# Fitting a nanobody to a bacterial glyoxalase-family protein

How do you grip a surface where aromatic rings lie among acidic side chains? The rings favor being covered, while the carboxylates give up water reluctantly. That is the problem our target, a bacterial glyoxalase/fosfomycin resistance/dioxygenase domain-containing protein, poses for a nanobody.

Here is the target: MYLGHFSVSLAVKDIRKSLTFYEALGFEKLDGDVEQNWLILKSGEAKIGLFQGMFEEDLLTFNPSDARALEKALKDKGIEPETGTSGDEGPAHFVLKDPDGRTILVDQF

And here is the starting nanobody: QVQLQESGGGLVQPGSSLRLSCAASGFPFDYYFMHWVRQAPGKGPEWVSIITPGGSQTNYATSVKGRFSISRDNPSKTLYLQMNSLRPEDSAVYYCARSPPSAPPRRGRGRIDYRGQGTQVTVSS

Predicted complex (target, then binder):
């Protein structure tokens, strides 16, 4: 089972200040747009997302090729998503909570 | 004002390759997720592929995975679909489409808000 590429999705209060900070740490913009309040940054193997005003807690994020198949496989193992996928095809996501209440977003483009 | 104009379709034999292009104008192209969608005669639309605004990630329908490749050139505001190993079941009108960015946890589905006029691809012996 492969959940896809990992990143952490950070809820930020000021995305421009956050961008300046992470660029000073050596991160570079991979995707997104500061004017649209979202950015994906990369430094070597490290990938982080900055999101302003879209959610309130940081998310552990995976980008699979097939979120619906993963959801089904996890349900077969007794892991029930807090929020499931919808529809039959195209982009999809589901949300898990770990035993300590951390939110995991599995987000297929 | 918003325009998406597809080109590059045609009549080809099975196993052939085609490259579709989509010229975008009238909106900030590099802010949007871009998609290819196809529709065969008498069938509903089928989502084919998506690419992120910066081009860093792509995804494909299972039926085309490994044969099709989506790409974009943001300076020229152009979206591409490279179609290899074409099959008769790939015959359809192919549409270029956009969707606005949305917060991933709540709107992971691409919500297409505009599509072009389409270009016909016909694969037959």
């Amino acid at each position: 089972m492969y959940l896809g590429h990992f990143s952490v999705s950070l809820a930020v209060k000021d995305i421009r200040k956050s961008l300046t900070f992470y660029e000073a740490l050596g991160f570079e913009k991979l995707d997104g747009d500061v004017e649209q309040n979202w950015l994906i940054l990369k430094s070597g193997e490290a990938k982080i997302g900055l999101f302003q005003g879209m959610f309130e807690e940081d998310l552990l994020t995976f980008n699979p090729s097939d979120a619906r198949a993963l959801e089904k496989a996890l349900k077969d193992k007794g892991i029930e998503p807090e929020t499931g996928t919808s529809g039959d095809e195209g982009p999809a996501h589901f949300v898990l909570k770990d035993p300590d209440g951390r939110t995991i977003l599995v987000d297929q483009f | 004002q918003v325009q998406l104009q597809e080109s590059g379709g045609g009549l080809v034999q099975p196993g052939s390759s085609l490259r579709l292009s989509c010229a975008a104008s009238g909106f900030p192209f590099d802010y949007y997720f871009m998609h290819w969608v196809r529709q065969a005669p008498g069938k509903g639309p089928e989502w084919v592929s998506i690419i992120t605004p910066g081009g860093s990630q792509t995804n494909y329908a299972t039926s085309v995975k490994g044969r099709f490749s989506i790409s974009r050139d943001n300076p020229s505001k152009t979206l591409y679909l490279q179609m290899n190993s074409l099959r008769p079941e790939d015959s359809a009108v192919y549409y270029c489409a956009r969707s606005p960015p949305s917060a991933p946890p709540r709107r992971g589905r691409g919500r297409i808000d505009y599509r072009g006029q389409g270009t016909q691809v016909t694969v037959s012996s």

Every structure, and every gain or loss in binding, is computed rather than measured. Numbering is sequential along each chain, with no antibody scheme. All replacements are in the binder, and we compare each mutant with the parent, the best design so far.

## N59Q/G108F

We begin with Asn59 in CDR2, which hydrogen-bonds to the target's backbone at Ser65 and Phe109, and Gly108 in CDR3, which grazes target His93. According to the prediction, this mutant binds far worse than the parent. It has no reliable pose. Either larger side chain could be responsible.

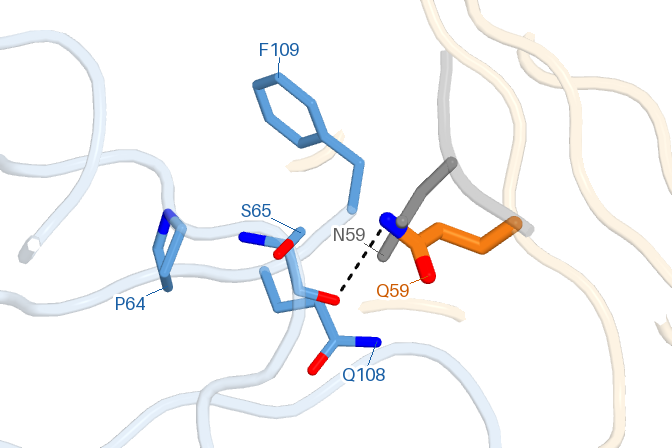
N59Q near target Ser65 and Phe109, with the old side chain gray, the new one orange and target residues blue. Here and below, any dashes link polar atoms that lie close in one sampled model; the discussion ignores those that don't recur across predictions.

## P53K

Pro53 in CDR2 rests against target Trp38. With lysine here, modelled engagement wanes sharply. No clear pose emerges; perhaps a flexible, charged chain cannot stand in for a compact ring.

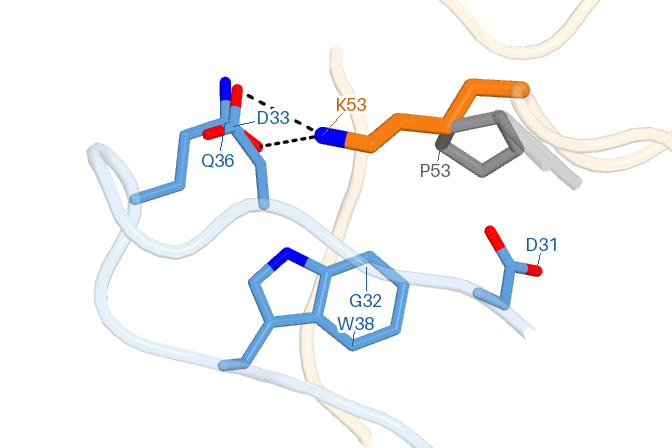
P53K near target Asp31, Asp33 and Trp38.

## R107S

Arg107 in CDR3 only brushes target His93. Serine is expected to leave the nanobody better able to bind, so this mutant becomes the parent. Ser107 brushes the same histidine, and the contacts do not explain the gain.

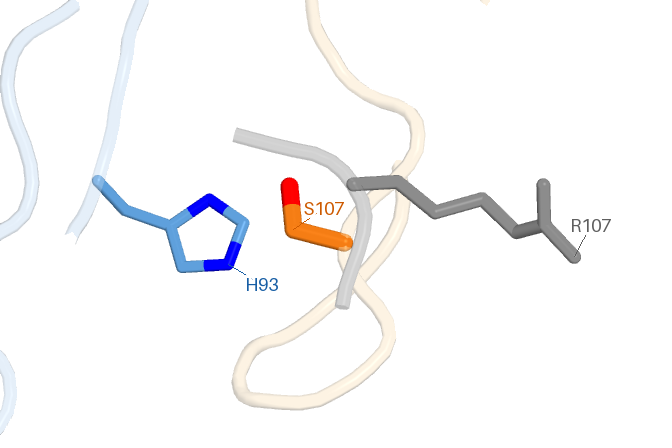
R107S beside target His93.

## R106G

Next door, Arg106 skims target Gly53 and Met54. The glycine mutant is predicted to bind better than the parent, and we carry it forward. Gly106 lightly touches target Asp107, while binder Ala103 loses contact with target Phe51. Glycine may let the loop bend more comfortably after its two prolines.

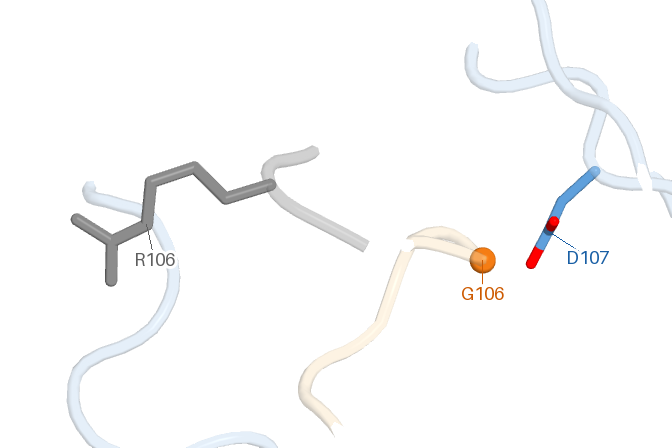
R106G near target Asp107, with the old binder laid onto the new pose.

## S56R

Back in CDR2, Ser56 nestles against target Leu30 and Asp31, hydrogen-bonding to the aspartate through both backbone and side chain. With arginine, computed engagement falls steeply. No dependable pose remains. An opposite charge sounds attractive, but arginine probably cannot fit where the small hydroxyl does.

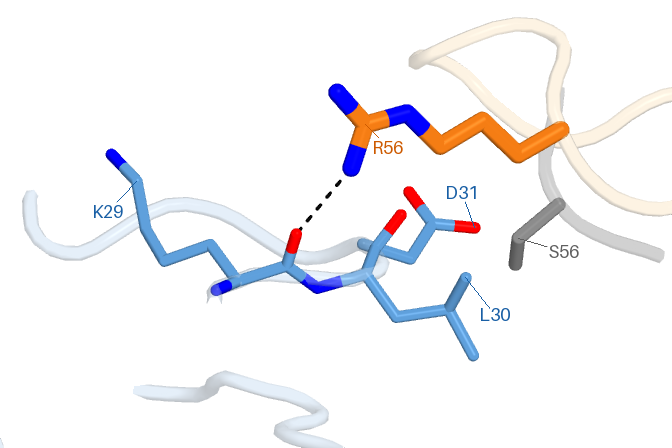
S56R beside target Leu30 and Asp31.

## S102G/S107R

Neither of these CDR3 serines touches the target steadily. Replacing both is expected to leave the nanobody less able to bind, so the parent stays. The restored Arg107 lies against target Phe51, and binder Tyr31 gains a backbone hydrogen bond to target Gln36. These added contacts do not explain the loss.

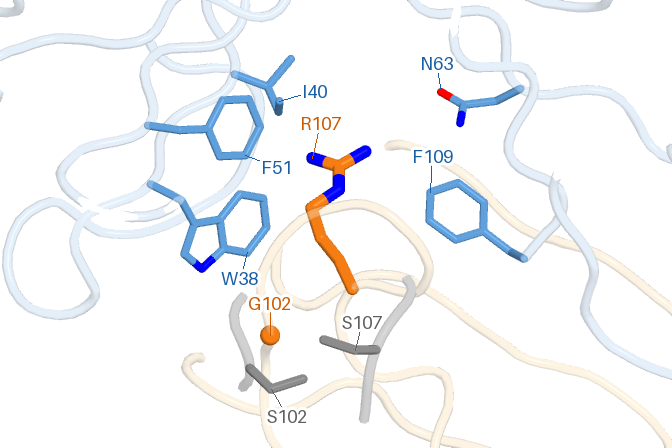
S102G/S107R with target Trp38, Phe51 and Phe109, the old binder laid onto the new pose.

## R109Y

The binder's Arg109, in CDR3, lies against target Pro91 and Phe109 and forms a salt bridge with target Asp107. According to the prediction, the tyrosine mutant binds far worse. Tyrosine still meets Phe109 and hydrogen-bonds to Asp107, but the Pro91 contact and the salt bridge are gone. A neutral hydroxyl seems a poor substitute for the charge.

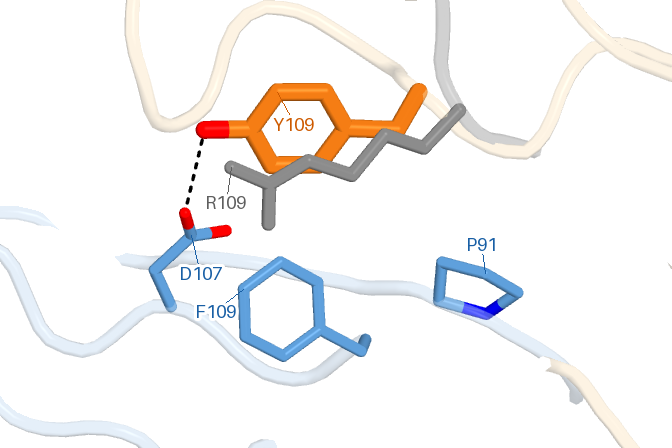
R109Y among target Pro91, Asp107 and Phe109.

## F33D/R109I

Now that same salt-bridging arginine changes along with Phe33, a CDR1 residue pressed against target Trp38 and Phe109. Modelled engagement drops sharply, leaving no trustworthy pose. Putting a carboxylate against aromatic rings and removing an ion pair could each be costly; we cannot separate them here.

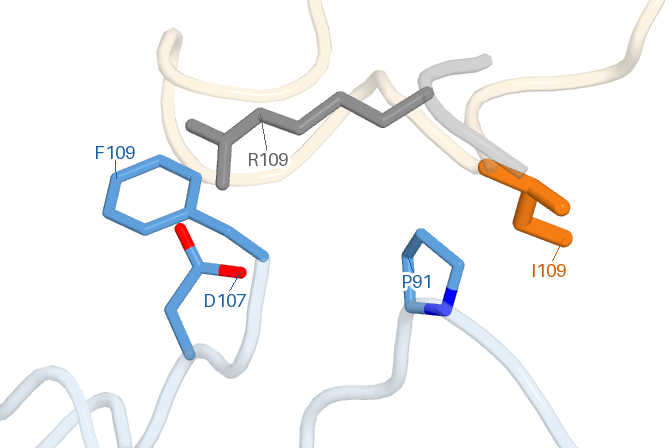
R109I near target Asp107 and Phe109, with the mutant laid onto the parent's pose.

## I50T

Ile50 in CDR2 also leans on target Phe109. Threonine is expected to leave the nanobody far less able to bind. The mutant cannot be placed with confidence, but a shorter, more polar side chain would plausibly cover that ring less well.

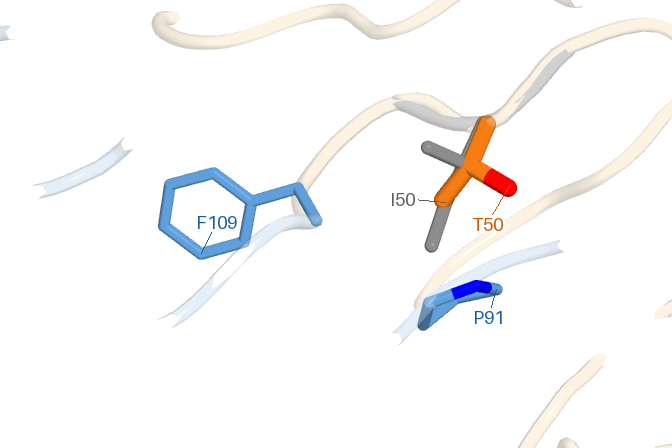
I50T near target Pro91 and Phe109, with the mutant laid onto the parent's pose.

## P53T

We return to Pro53, against target Trp38. The threonine mutant is predicted to bind far worse. Thr53 trades that packing for a hydrogen bond to target Asp31, and binder Ser56 loses its backbone bond to the same aspartate. Together with the lysine result, this suggests proline both covers the tryptophan and shapes the loop.

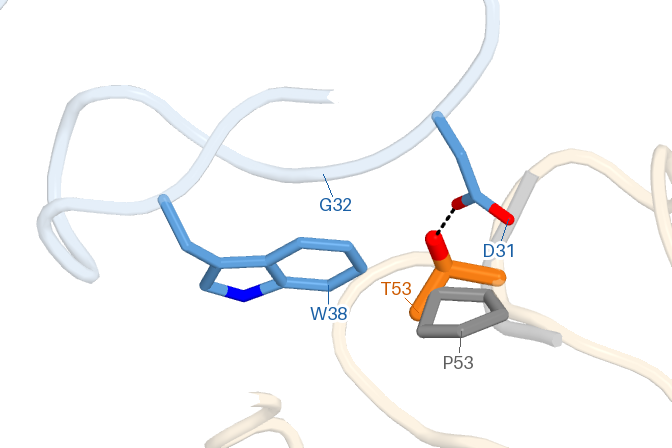
P53T beside target Asp31 and Trp38.

## D30K/S107R

Neither Asp30 in CDR1 nor Ser107 in CDR3 holds a lasting target contact. With both replaced, predicted engagement intensifies, and we have a new parent. Lys30 grazes target Asp33, Arg107 grazes target His93, and binder Ala103 leaves target Met54. Added positive charge may suit this acidic site, although arginine's mixed showing at 107 suggests that context matters. Neither replacement alone can claim the credit.

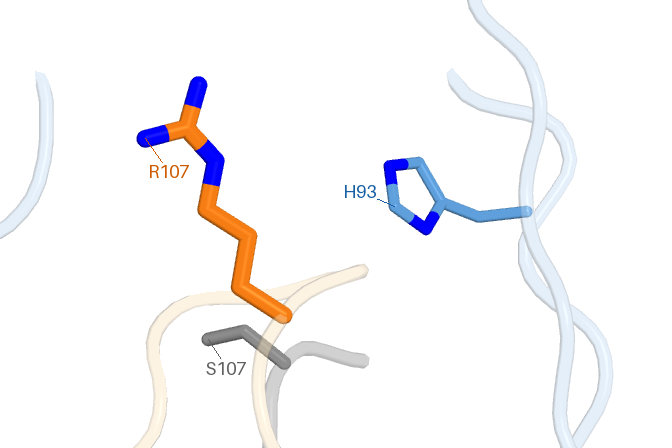
S107R beside target His93.

## S56D

Recall that Ser56 hydrogen-bonds to target Asp31 and touches target Leu30. Aspartate is expected to leave the nanobody far less able to bind. It keeps the packing and backbone bond, and even forms a salt bridge with target Lys47. But a negative charge now faces Asp31 in place of a hydrogen-bond donor, which probably outweighs that gain.

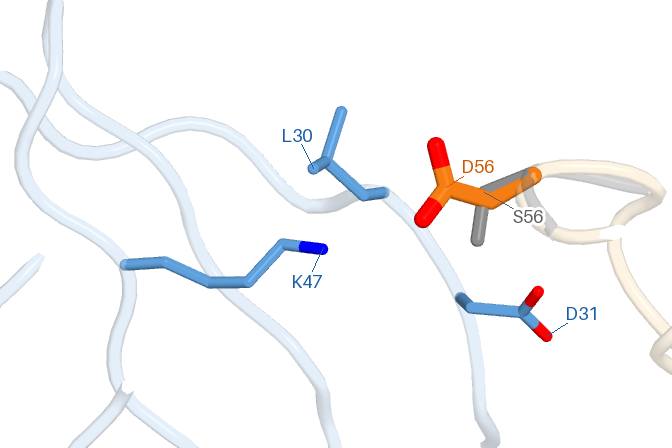
S56D among target Leu30, Asp31 and Lys47.

## N59R/G106S

Asn59 bonds to the target's backbone at Ser65 and Phe109, and in this parent Gly106 makes backbone hydrogen bonds to target His93 and Asp107. According to the prediction, the mutant binds far worse. Arg59 keeps Phe109 but loses Ser65, while Ser106 merely brushes His93. Contacts shift elsewhere too, with binder Ser56 losing part of its hold on target Asp31. Either replacement might be unsettling the hydrogen-bond network.

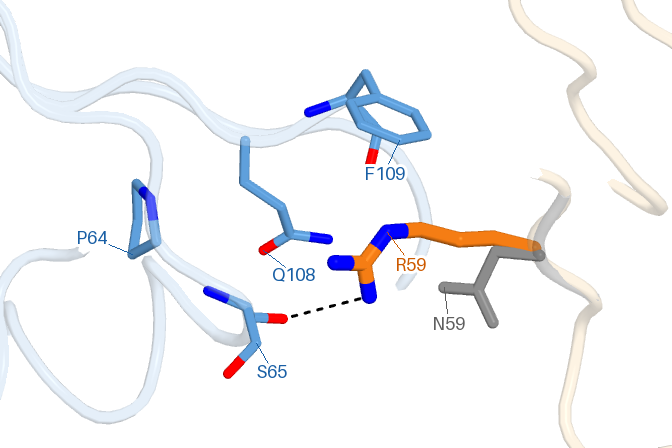
N59R near target Ser65 and Phe109, with the old binder laid onto the new pose.

## Y31S/P53R

Tyr31 in CDR1 lies along target Asp33 and Gln36 and hydrogen-bonds to Glu35 in a target helix; Pro53 meets target Trp38. Computed engagement wanes greatly, with no convincing pose. That fits the other losses at position 53, so we learn little about tyrosine alone.

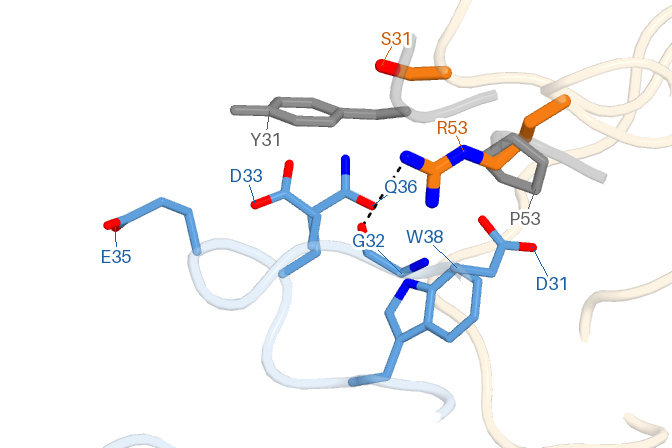
Y31S/P53R near target Asp33, Glu35, Gln36 and Trp38.

## T52R/S56D

Thr52 and Ser56 both hydrogen-bond to target Asp31, and Thr52 also touches target Phe109. Replacing them is expected to leave the nanobody far less able to bind. No pose is secure, plausibly because Asp31 loses both hydroxyl partners. S56D is already costly alone, so arginine's share is unknown.

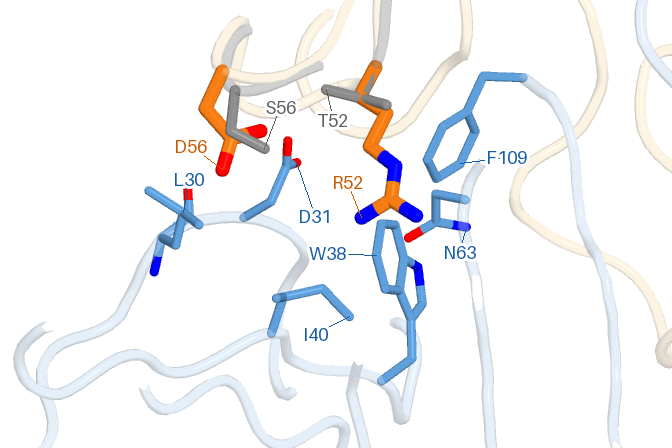
T52R/S56D near target Asp31 and Phe109, with the mutant laid onto the parent's pose.

## I50Y/Q57E

Ile50 and Gln57, both in CDR2, sit against target Phe109. This mutant is predicted to bind far worse than the parent. Its placement is uncertain; tyrosine may crowd the ring, or glutamate may be unwelcome on an acidic surface.

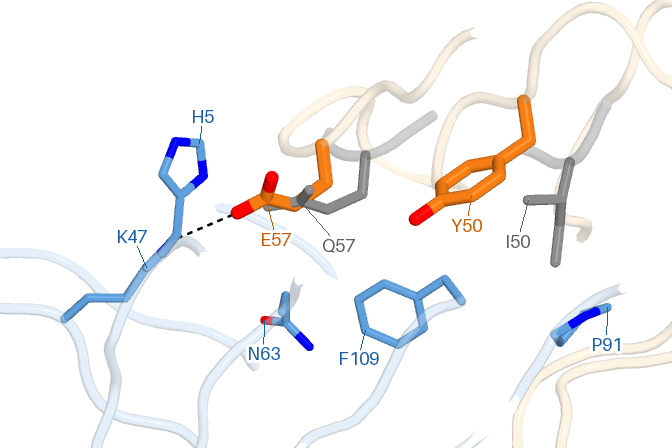
I50Y/Q57E with target Lys47, Pro91 and Phe109.

## D30K/R106G and what this target wants

The best design overall carries D30K/R106G, with position 107 back at its original arginine, and is predicted to bind far better than the start.

Here is its sequence: QVQLQESGGGLVQPGSSLRLSCAASGFPFKYYFMHWVRQAPGKGPEWVSIITPGGSQTNYATSVKGRFSISRDNPSKTLYLQMNSLRPEDSAVYYCARSPPSAPPGRGRGRIDYRGQGTQVTVSS

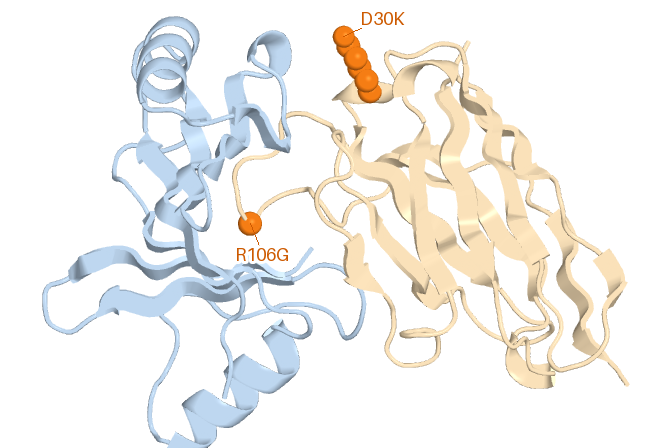
The whole final complex, target pale blue and binder pale orange, with D30K/R106G as orange spheres.

So what do the predictions favor? Against target Trp38 and Phe109, they favor well-fitted nonpolar side chains: the binder's Ile50 and Pro53, and probably Phe33. Around target Asp31, they favor small hydroxyl donors, clearly Ser56 and probably Thr52. Target Asp107 is best served by the charge of binder Arg109 and the backbone of a flexible Gly106.

The binder's Tyr31, Asn59, framework Trp47 and CDR3 prolines extend the modelled interface, though none is tested alone. At the edge, Lys30 with Arg107 is favored as a pair.

The predictions argue against an acid facing target Asp31, bulk at binder position 56, polar substitutes at 50 or 53, and losing the charge at 109. Above all, they discourage giving up a well-fitted contact just to add a new hydrogen bond or salt bridge.